Researcher: The target is an arrestin-like N-terminal domain-containing protein from Verrucomicrobiota.

Target sequence: MGLFDKVKSMANAITGNAAKVSITAAPITIGVPFELNIQALASDSTVAYARVYVKVRGLEKIDLHDRDRDGTERIRRKETTFETEIVVEGAGELAAHENKTWTCEVSIPGTAPAIYRGRYAEHFYEAQAALDCTGNDPDSGWVRLQHA

Starting minibinder: VEFSSDVYQYFRYVAEKARELLGKKKLTKEERAFLRAKLEILKEMEPFVDDEEVRKIIRKLIRKIKRKLKE

Predicted starting complex, target first:
């Protein structure tokens, strides 16, 4: 590894750009186990990770337009209603430009709040995959899970 | 609107959150806004509940929330 590659590796570790991470799933039903598919593509250098992990959360979003005598009031709130974290795999690495995939099984308890989509509010679930690396963890961002 | 067989679970969750605020002597502006949001959710979902006794409970809760917000 040359000096230029070492500098890129350090910058990627600080910013979380060491790998591009993505996550997919088929539509889900609360209370029924479902499968998450994770992909990571390493950038210009080797990516060492202590584990591959997934987070799943439920969110209630409210966007209510409330007019009163003097004008317009808008109420926007976001609340996390469920959280879980799953370790998919332990320590490993990606070579530069290497593409790896994983799968894991997840379930959201049937007692968790149901998926709801209405005019003023919605409740839905999201998943995020990440690599546990020195510095910032490369991650997929939160990806909305579709209702079956 | 996607409504599943567990629509009662979401109503119970919403009702619980609303009741917590109803029990307070004085509400902040933030808490009042949150309670207004729960009111709208309850009003929107109530017609889709097919158990009349549960619907009566929801309507009673709606009235309590409206009363609280007028204070």
């Amino acid at each position: 590894m040359g000096l230029f590659d070492k500098v890129k590796s350090m910058a990627n570790a600080i910013t979380g750009n060491a790998a591009k991470v993505s996550i997919t799933a088929a539509p889900i039903t609360i209370g029924v186990p479902f499968e998450l598919n994770i992909q990571a593509l390493a950038s210009d250098s080797t990516v060492a990770y202590a584990r591959v992990y997934v987070k799943v959360r439920g969110l209630e979003k409210i966007d209510l337009h409330d007019r009163d005598r003097d004008g317009t009031e808008r109420i926007r709130r976001k609340e996390t209603t469920f959280e879980t974290e799953i370790v998919v795999e332990g320590a490993g690495e990606l070579a530069a430009h290497e593409n790896k995939t994983w799968t894991c099984e997840v379930s959201i308890p049937g007692t968790a709040p149901a998926i709801y989509r209405g005019r003023y509010a919605e409740h839905f679930y999201e998943a995020q995959a990440a690599l546990d690396c020195t510095g910032n963890d490369p991650d997929s961002g939160w990806v909305r899970l579709q209702h079956a | 609107v996607e409504f599943s067989s567990d629509v009662y679970q979401y109503f119970r969750y919403v009702a619980e959150k609303a009741r917590e605020l109803l029990g307070k002597k004085k509400l902040t502006k933030e808490e009042r806004a949150f309670l207004r949001a729960k009111l709208e959710i309850l009003k929107e979902m109530e017609p889709f509940v097919d158990d009349e006794e549960v619907r009566k409970i929801i309507r009673k809760l709606i009235r309590k929330i409206k009363r609280k917000l007028k204070e």

Modeller: All structures and changes in binding here are predictions, not measurements.

Researcher: What happens when the binder takes V1W in its N-terminal loop and Y13N in helix 1?

Modeller: Computed binding goes down, and no reliable pose emerges. V1 rests on target Y116, while Y13 hydrogen-bonds to target E60 and E79 and lies against T81 and P113. Asparagine is probably too short to span that patch, though the bulky tryptophan may also matter. The starting design stays.

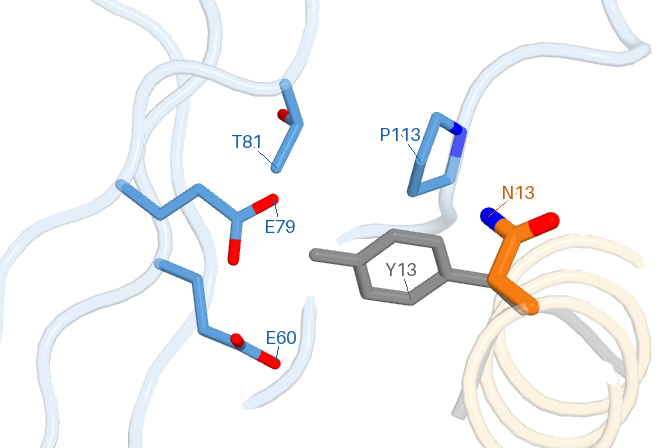
Y13N overlaid on the earlier pose near target E60, E79, T81 and P113, with the old side chain gray, the new orange and target residues blue. These views use one predicted model apiece and draw its polar contacts as dashes; only those that persist from model to model count as bonds in the text.

Researcher: And S4Y in that loop, with F34Y in helix 2?

Modeller: The modelled interface improves, and both changes carry forward. S4 only grazes target A114, whereas Y4 lies against target I115 and H147, with a backbone hydrogen bond to H147. Y34 keeps the phenylalanine's contact with target R77, adds I62 and hydrogen-bonds to E79. Either the added ring or the added hydroxyl could explain the gain.

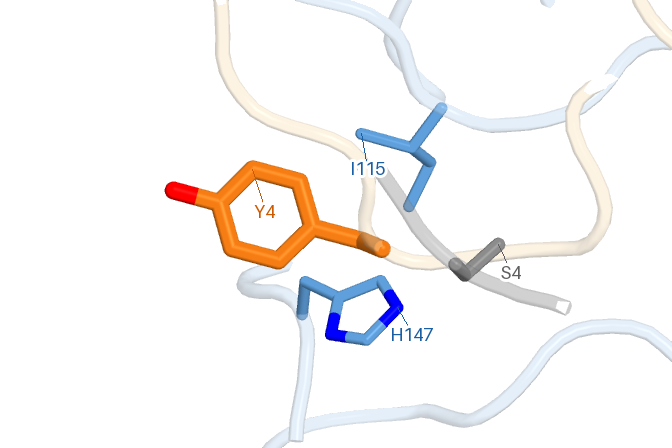
S4Y beside target I115 and H147, with the old binder overlaid on the new pose.

Researcher: What about Y10F in helix 1, plus A33S, R36W and A37V in helix 2?

Modeller: They are predicted to be beneficial, making this the best design so far. F10 gives up a hydrogen bond to target E60 but adds P113 to its contacts with Y116 and H123. S33 hydrogen-bonds to the backbone of target E73. W36 trades a salt bridge with target D66 for packing on L64, T72 and Y120, and V37 extends from target I62 to L64 and Y120. Covering this largely hydrophobic surface plausibly outweighs the lost polar bonds.

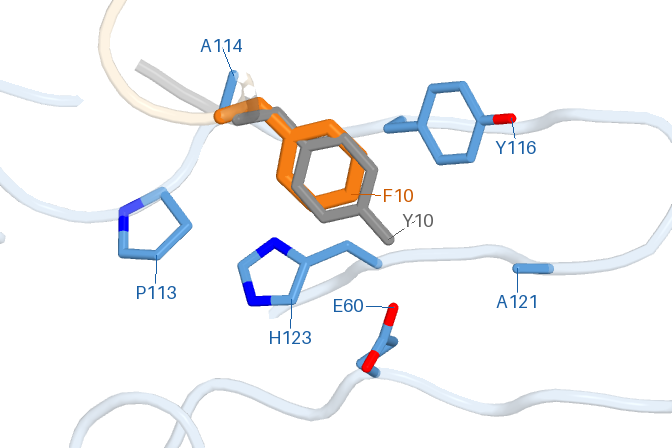
Y10F among target E60, P113, Y116 and H123.

Researcher: How do W36K and E40H, a turn apart in helix 2, fare?

Modeller: Computed binding drops sharply, with no dependable pose. Both original residues touch target Y120. Lysine lacks the broad ring that also covers target L64 and T72, a possible cause that this pair cannot isolate.

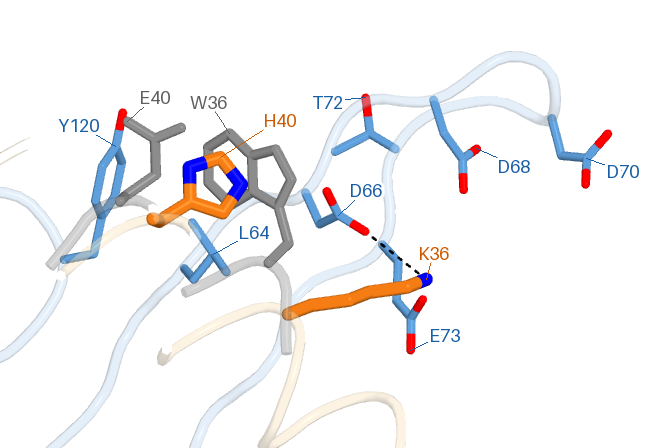
W36K and E40H near target L64, D66, T72 and Y120.

Researcher: Next are E2D, Y4W and D6E in the N-terminal loop, with K17R.

Modeller: The modelled interface deteriorates badly, leaving the pose uncertain. Binder E2 and Y4 make backbone hydrogen bonds with target R117 and I115, D6 brushes A114, and K17 pairs with E79. The changes preserve charge or aromatic character, so these contacts offer no clear explanation.

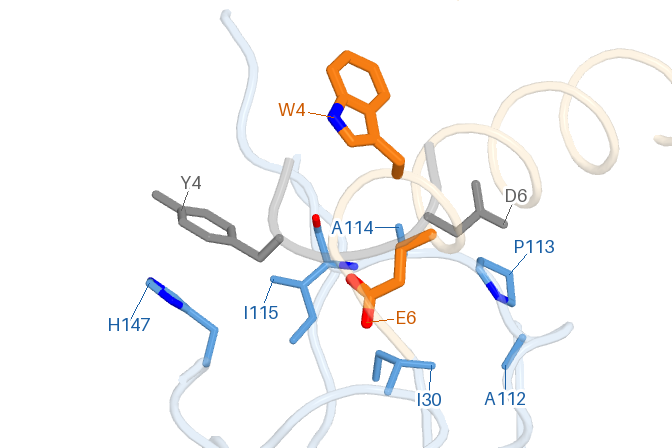
Y4W and D6E overlaid on the earlier pose near target A114, I115 and H147.

Researcher: What if Y13F accompanies E40H?

Modeller: That is predicted to be strongly deleterious, and no placement is convincing. Phenylalanine keeps the ring but lacks the hydroxyl that bonds to target E60 and E79. That loss may matter, but H40, beside target Y120 in the parent's arrangement, prevents a clean comparison.

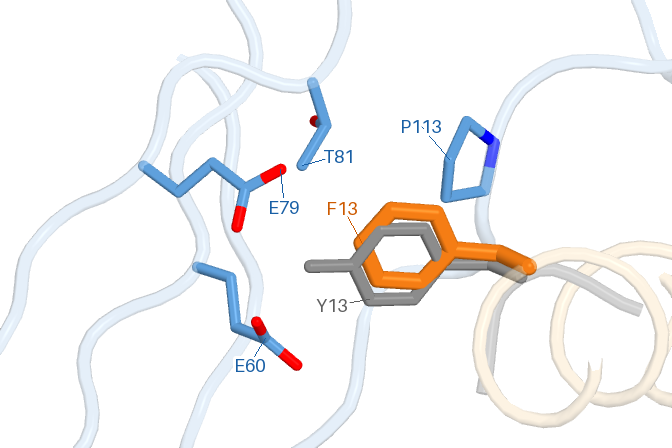
Y13F beside target E60, E79, T81 and P113.

Researcher: And Q9G in helix 1, with W36K, V37A and K38L?

Modeller: Computed binding falls. The pose shifts, and the binder's loop loses its backbone bonds to target I115 and R117. G9 gives up packing on target T111, K36 only skims D68 and I75, A37 retains just I62, and L38 loses the salt bridge to E60. Thinner hydrophobic coverage and the missing charge pair probably contribute.

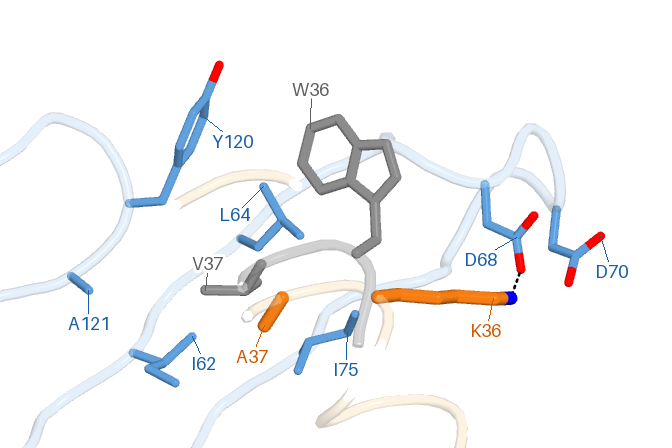
W36K and V37A near target I62, L64, D68, I75 and Y120.

Researcher: What do S33N and E44S do in helix 2?

Modeller: The modelled interface deteriorates severely, with no settled pose. S33 nestles against target T72 and I75, where asparagine may be too large. E44 hydrogen-bonds to target Y116 and the R119 backbone, which serine probably cannot reach.

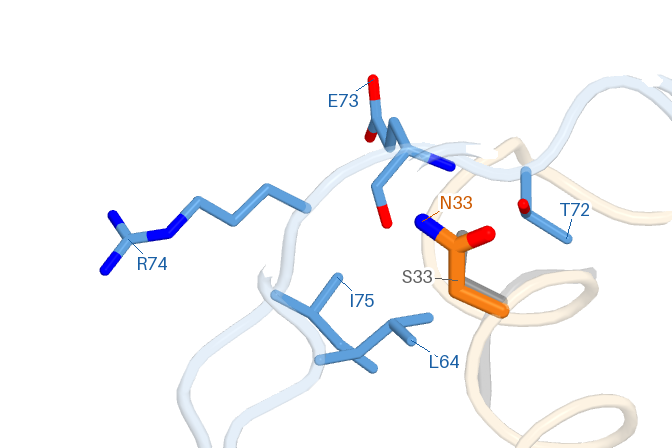
S33N overlaid on the earlier pose near target T72, E73 and I75.

Researcher: How about F10Y, K17Q, E30K and W36K?

Modeller: This variant is predicted to be deleterious. Y10 regains its hydrogen bond to target E60, and K36 forms salt bridges with target D66 and D68. However, Q17 and K30 lose the salt bridges to target E79 and R77, and the tryptophan's packing disappears. The new polar contacts apparently fail to compensate.

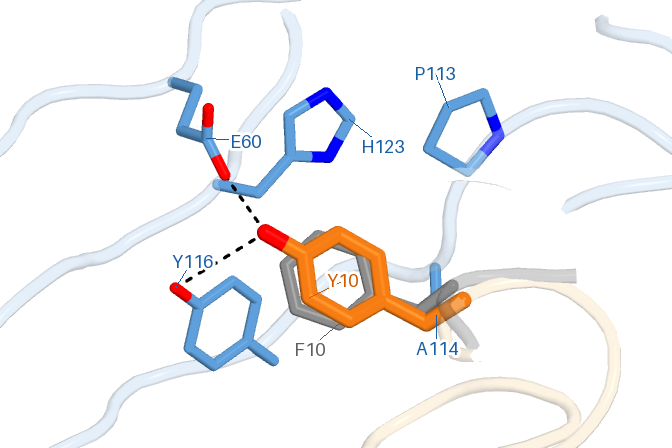
F10Y among target E60, P113, Y116 and H123.

Researcher: Near the N-terminus, what about F3H, S5A, Q9S and F10I?

Modeller: Computed binding goes down. H3 lets go of target Y116, and A5 of I30 and A114. S9 gains hydrogen bonds to the target backbone at A112 and A114, but I10 misses P113 and H123. Even the unchanged binder Y4 loses target I115 and H147, suggesting that neighbouring residues help seat the loop.

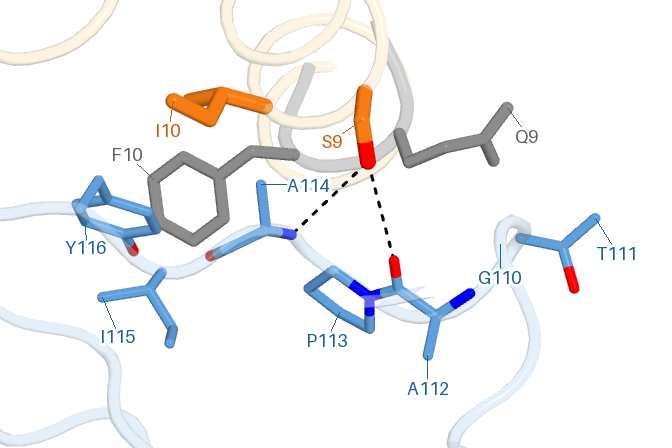
F10I and Q9S along target A112, P113, A114 and Y116.

Researcher: And Y4N with Q9R?

Modeller: Computed binding falls steeply, and the pose is unresolved. Asparagine removes the ring lying on target I115 and H147, while arginine brings length and charge where Q9 meets target T111. Either could be responsible.

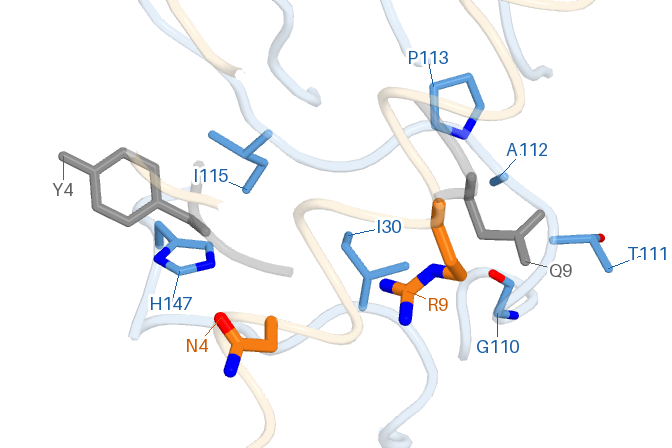
Q9R and Y4N near target T111, I115 and H147.

Researcher: What follows from Q9S, F10H, Y13K and K38S?

Modeller: They are predicted to be highly deleterious, with no trustworthy pose. Position 10 becomes more polar against target P113 and Y116, position 13 loses its ring and hydroxyl, and serine cannot replace K38's salt bridge to target E60. Much of the grip around E60 is probably lost at once.

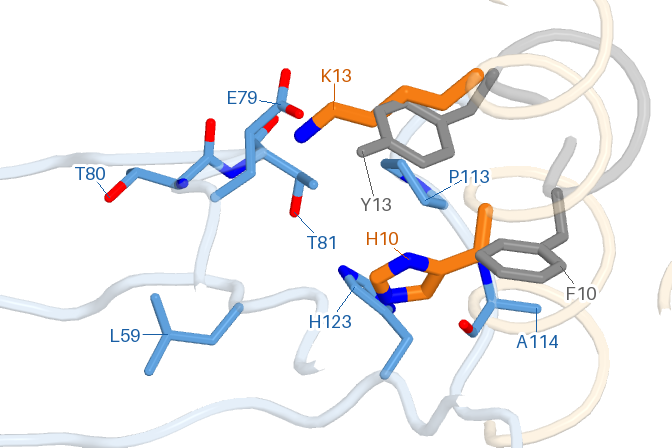
F10H and Y13K overlaid on the earlier pose near target E79, T81, P113 and H123.

Researcher: Now consider E2A, K29G, E30M and E44L.

Modeller: The modelled interface deteriorates greatly and has no clear pose. Methionine cannot form E30's salt bridge with target R77, nor leucine E44's hydrogen bonds to target Y116 and R119. Glycine also removes the side chain touching target E73 and may loosen helix 2.

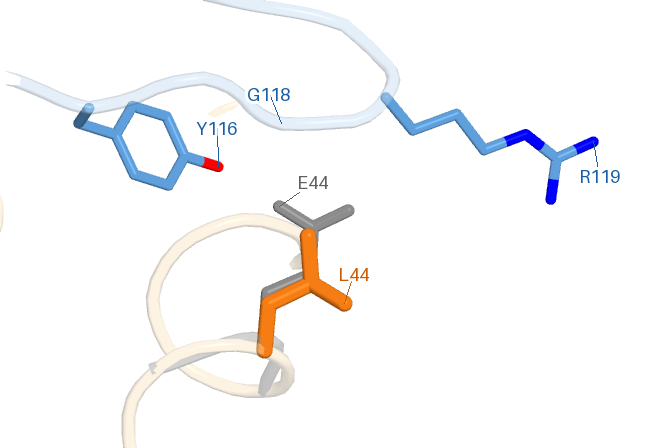
E44L overlaid on the earlier pose near target Y116, G118 and R119.

Researcher: What about D6Q and Q9M?

Modeller: Computed binding declines. Q6 gains a hydrogen bond to the backbone of target I30, and M9 still touches T111. Yet binder residues 2 and 4 lose their backbone bonds to target R117 and I115, and F3 leaves Y116. The local gain seems to cost the loop its alignment.

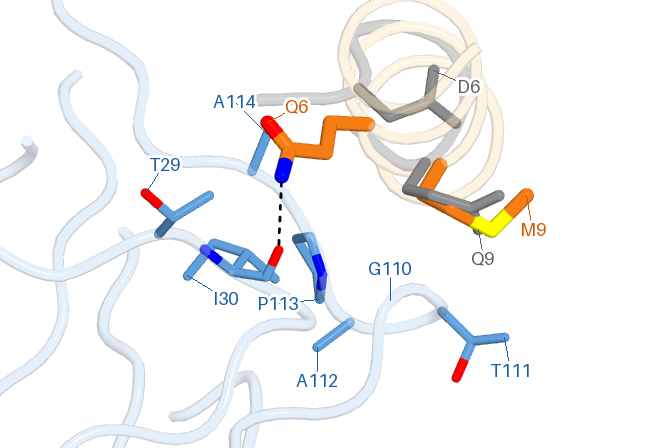
Q9M and D6Q near target I30, T111 and A114.

Researcher: And S33R with I41L, both in helix 2?

Modeller: The pair is predicted to be very deleterious, and no firm pose appears. Arginine may crowd the serine's site by target T72 and I75. Leucine stays hydrophobic but branches differently, which could spoil I41's fit against target Y116 and A121.

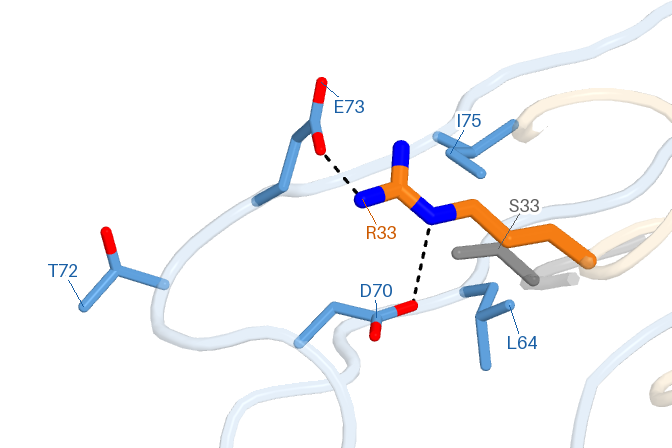
S33R near target T72, E73 and I75.

Researcher: How does F10S do alongside K38W?

Modeller: Computed binding plunges, without a credible pose. Serine removes the ring covering target P113, Y116 and H123, while tryptophan puts uncharged bulk where K38 pairs with target E60. Both plausibly hurt.

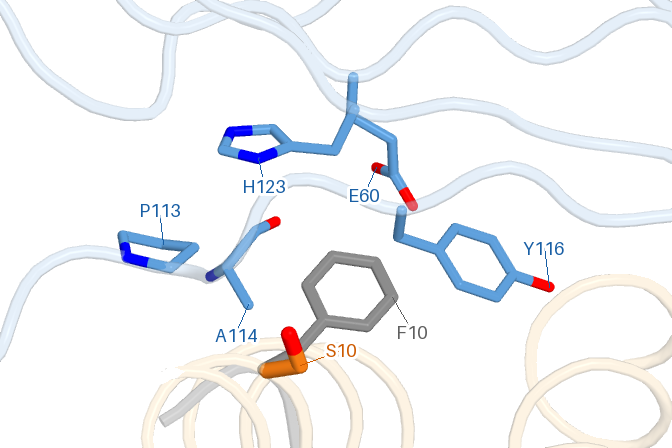
F10S overlaid on the earlier pose near target E60, P113, Y116 and H123.

Researcher: What about Q9G, K26R in the loop before helix 2, R32Y and E40H?

Modeller: The modelled interface improves greatly, and this becomes the best design so far. Y32 lies on target G71, replacing arginine's hydrogen bond to the D70 backbone. Glycine's exposed backbone can suit a flat ring. H40 keeps contact with target Y120, G9 only brushes T111 to P113, and position 26 has no lasting contact before or after. These modest differences do not explain so large a gain. They do show that Q9G and E40H, both present in earlier setbacks, can be accommodated.

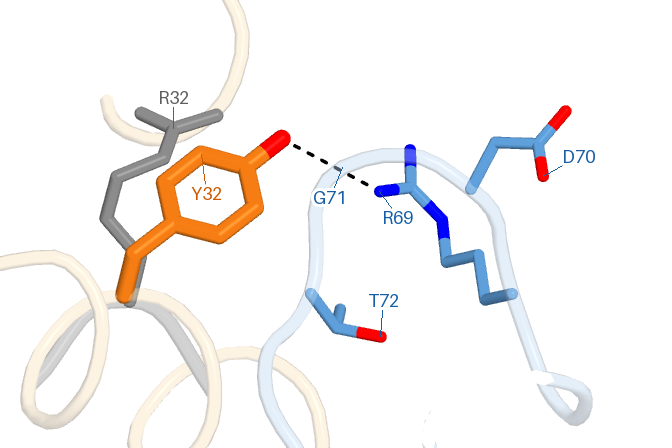
R32Y beside target R69, D70, G71 and T72.

Researcher: From there, what do Y13T, Y32W, S33L and I41T do?

Modeller: Computed binding drops heavily, and the pose becomes unreliable. T13 is probably too short to bridge target E60 and E79, and T41 offers less hydrophobic surface to Y116 and A121. W32 and L33 add bulk by target G71 and T72, with leucine also lacking serine's hydroxyl. The variant is not kept.

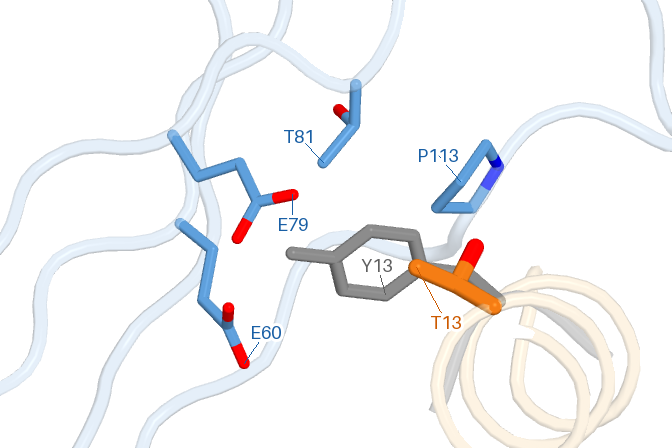
Y13T overlaid on the earlier pose near target E60, E79, T81 and P113.

Researcher: And F3V, D6E, K29L and E30D?

Modeller: They are predicted to be strongly deleterious, again without a secure pose. Valine removes the ring on target Y116, and the shorter D30 may struggle to reach target R77. Losing K29 also takes away a positive charge where binder E30 sits close to target E73, another acid. No single cause stands out.

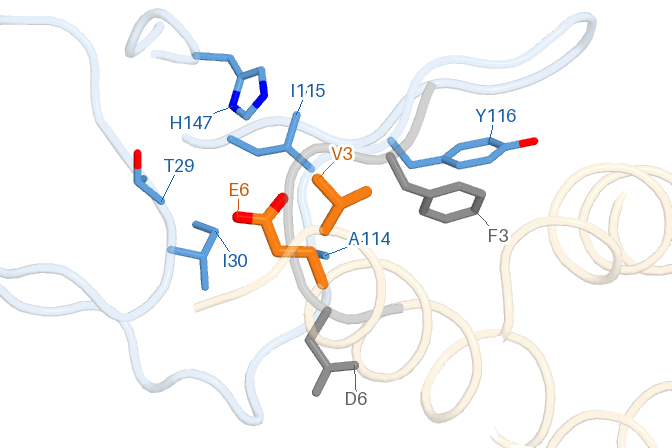
D6E and F3V overlaid on the earlier pose near target I30, A114 and Y116.

Researcher: Which design is best overall?

Modeller: The one carrying S4Y, Q9G, Y10F, K26R, R32Y, A33S, F34Y, R36W, A37V and E40H. Its predicted binding is far better than the start's, and its modelled interface is confident.

Final sequence: VEFYSDVYGFFRYVAEKARELLGKKRLTKEEYSYLWVKLHILKEMEPFVDDEEVRKIIRKLIRKIKRKLKE

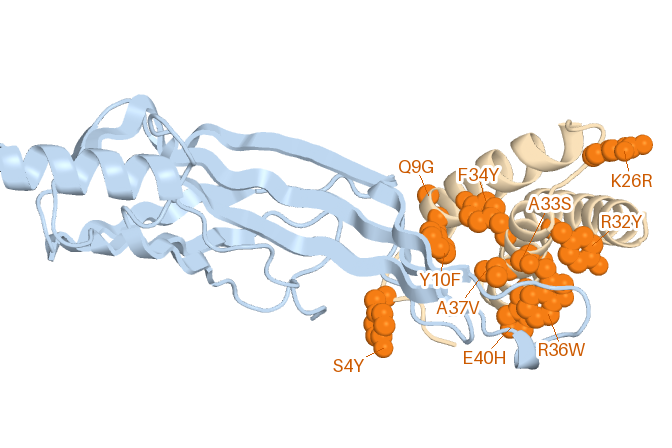
The whole final complex, with the target pale blue, the binder pale orange and side chains that differ from the start as orange spheres.

Researcher: What does this target want from a binder?

Modeller: The predictions favor hydrophobic packing framed by well-placed polar groups, though every variant combines changes, so individual preferences are inferred. Binder W36 and V37 cover the target's I62, L64 and Y120 patch, while F3, F10 and I41 gather around target Y116. Y4 lies on target I115 and H147, with the loop's backbone bonded to I115 and R117, and Y32 rests on target G71.

Target E60 and E79 suit hydrogen-bond donors and positive charges, supplied by binder Y13, Y34, K17 and K38. Binder E30 pairs with target R77, E44 reaches target Y116 and the R119 backbone, and a small serine at 33 fits beside target E73.

The predictions argue against enlarging residue 33, putting lysine at 36, giving up the ring at 10, replacing Y13, K38 or E44, and gaining a local contact at the expense of the N-terminal loop's backbone bonds.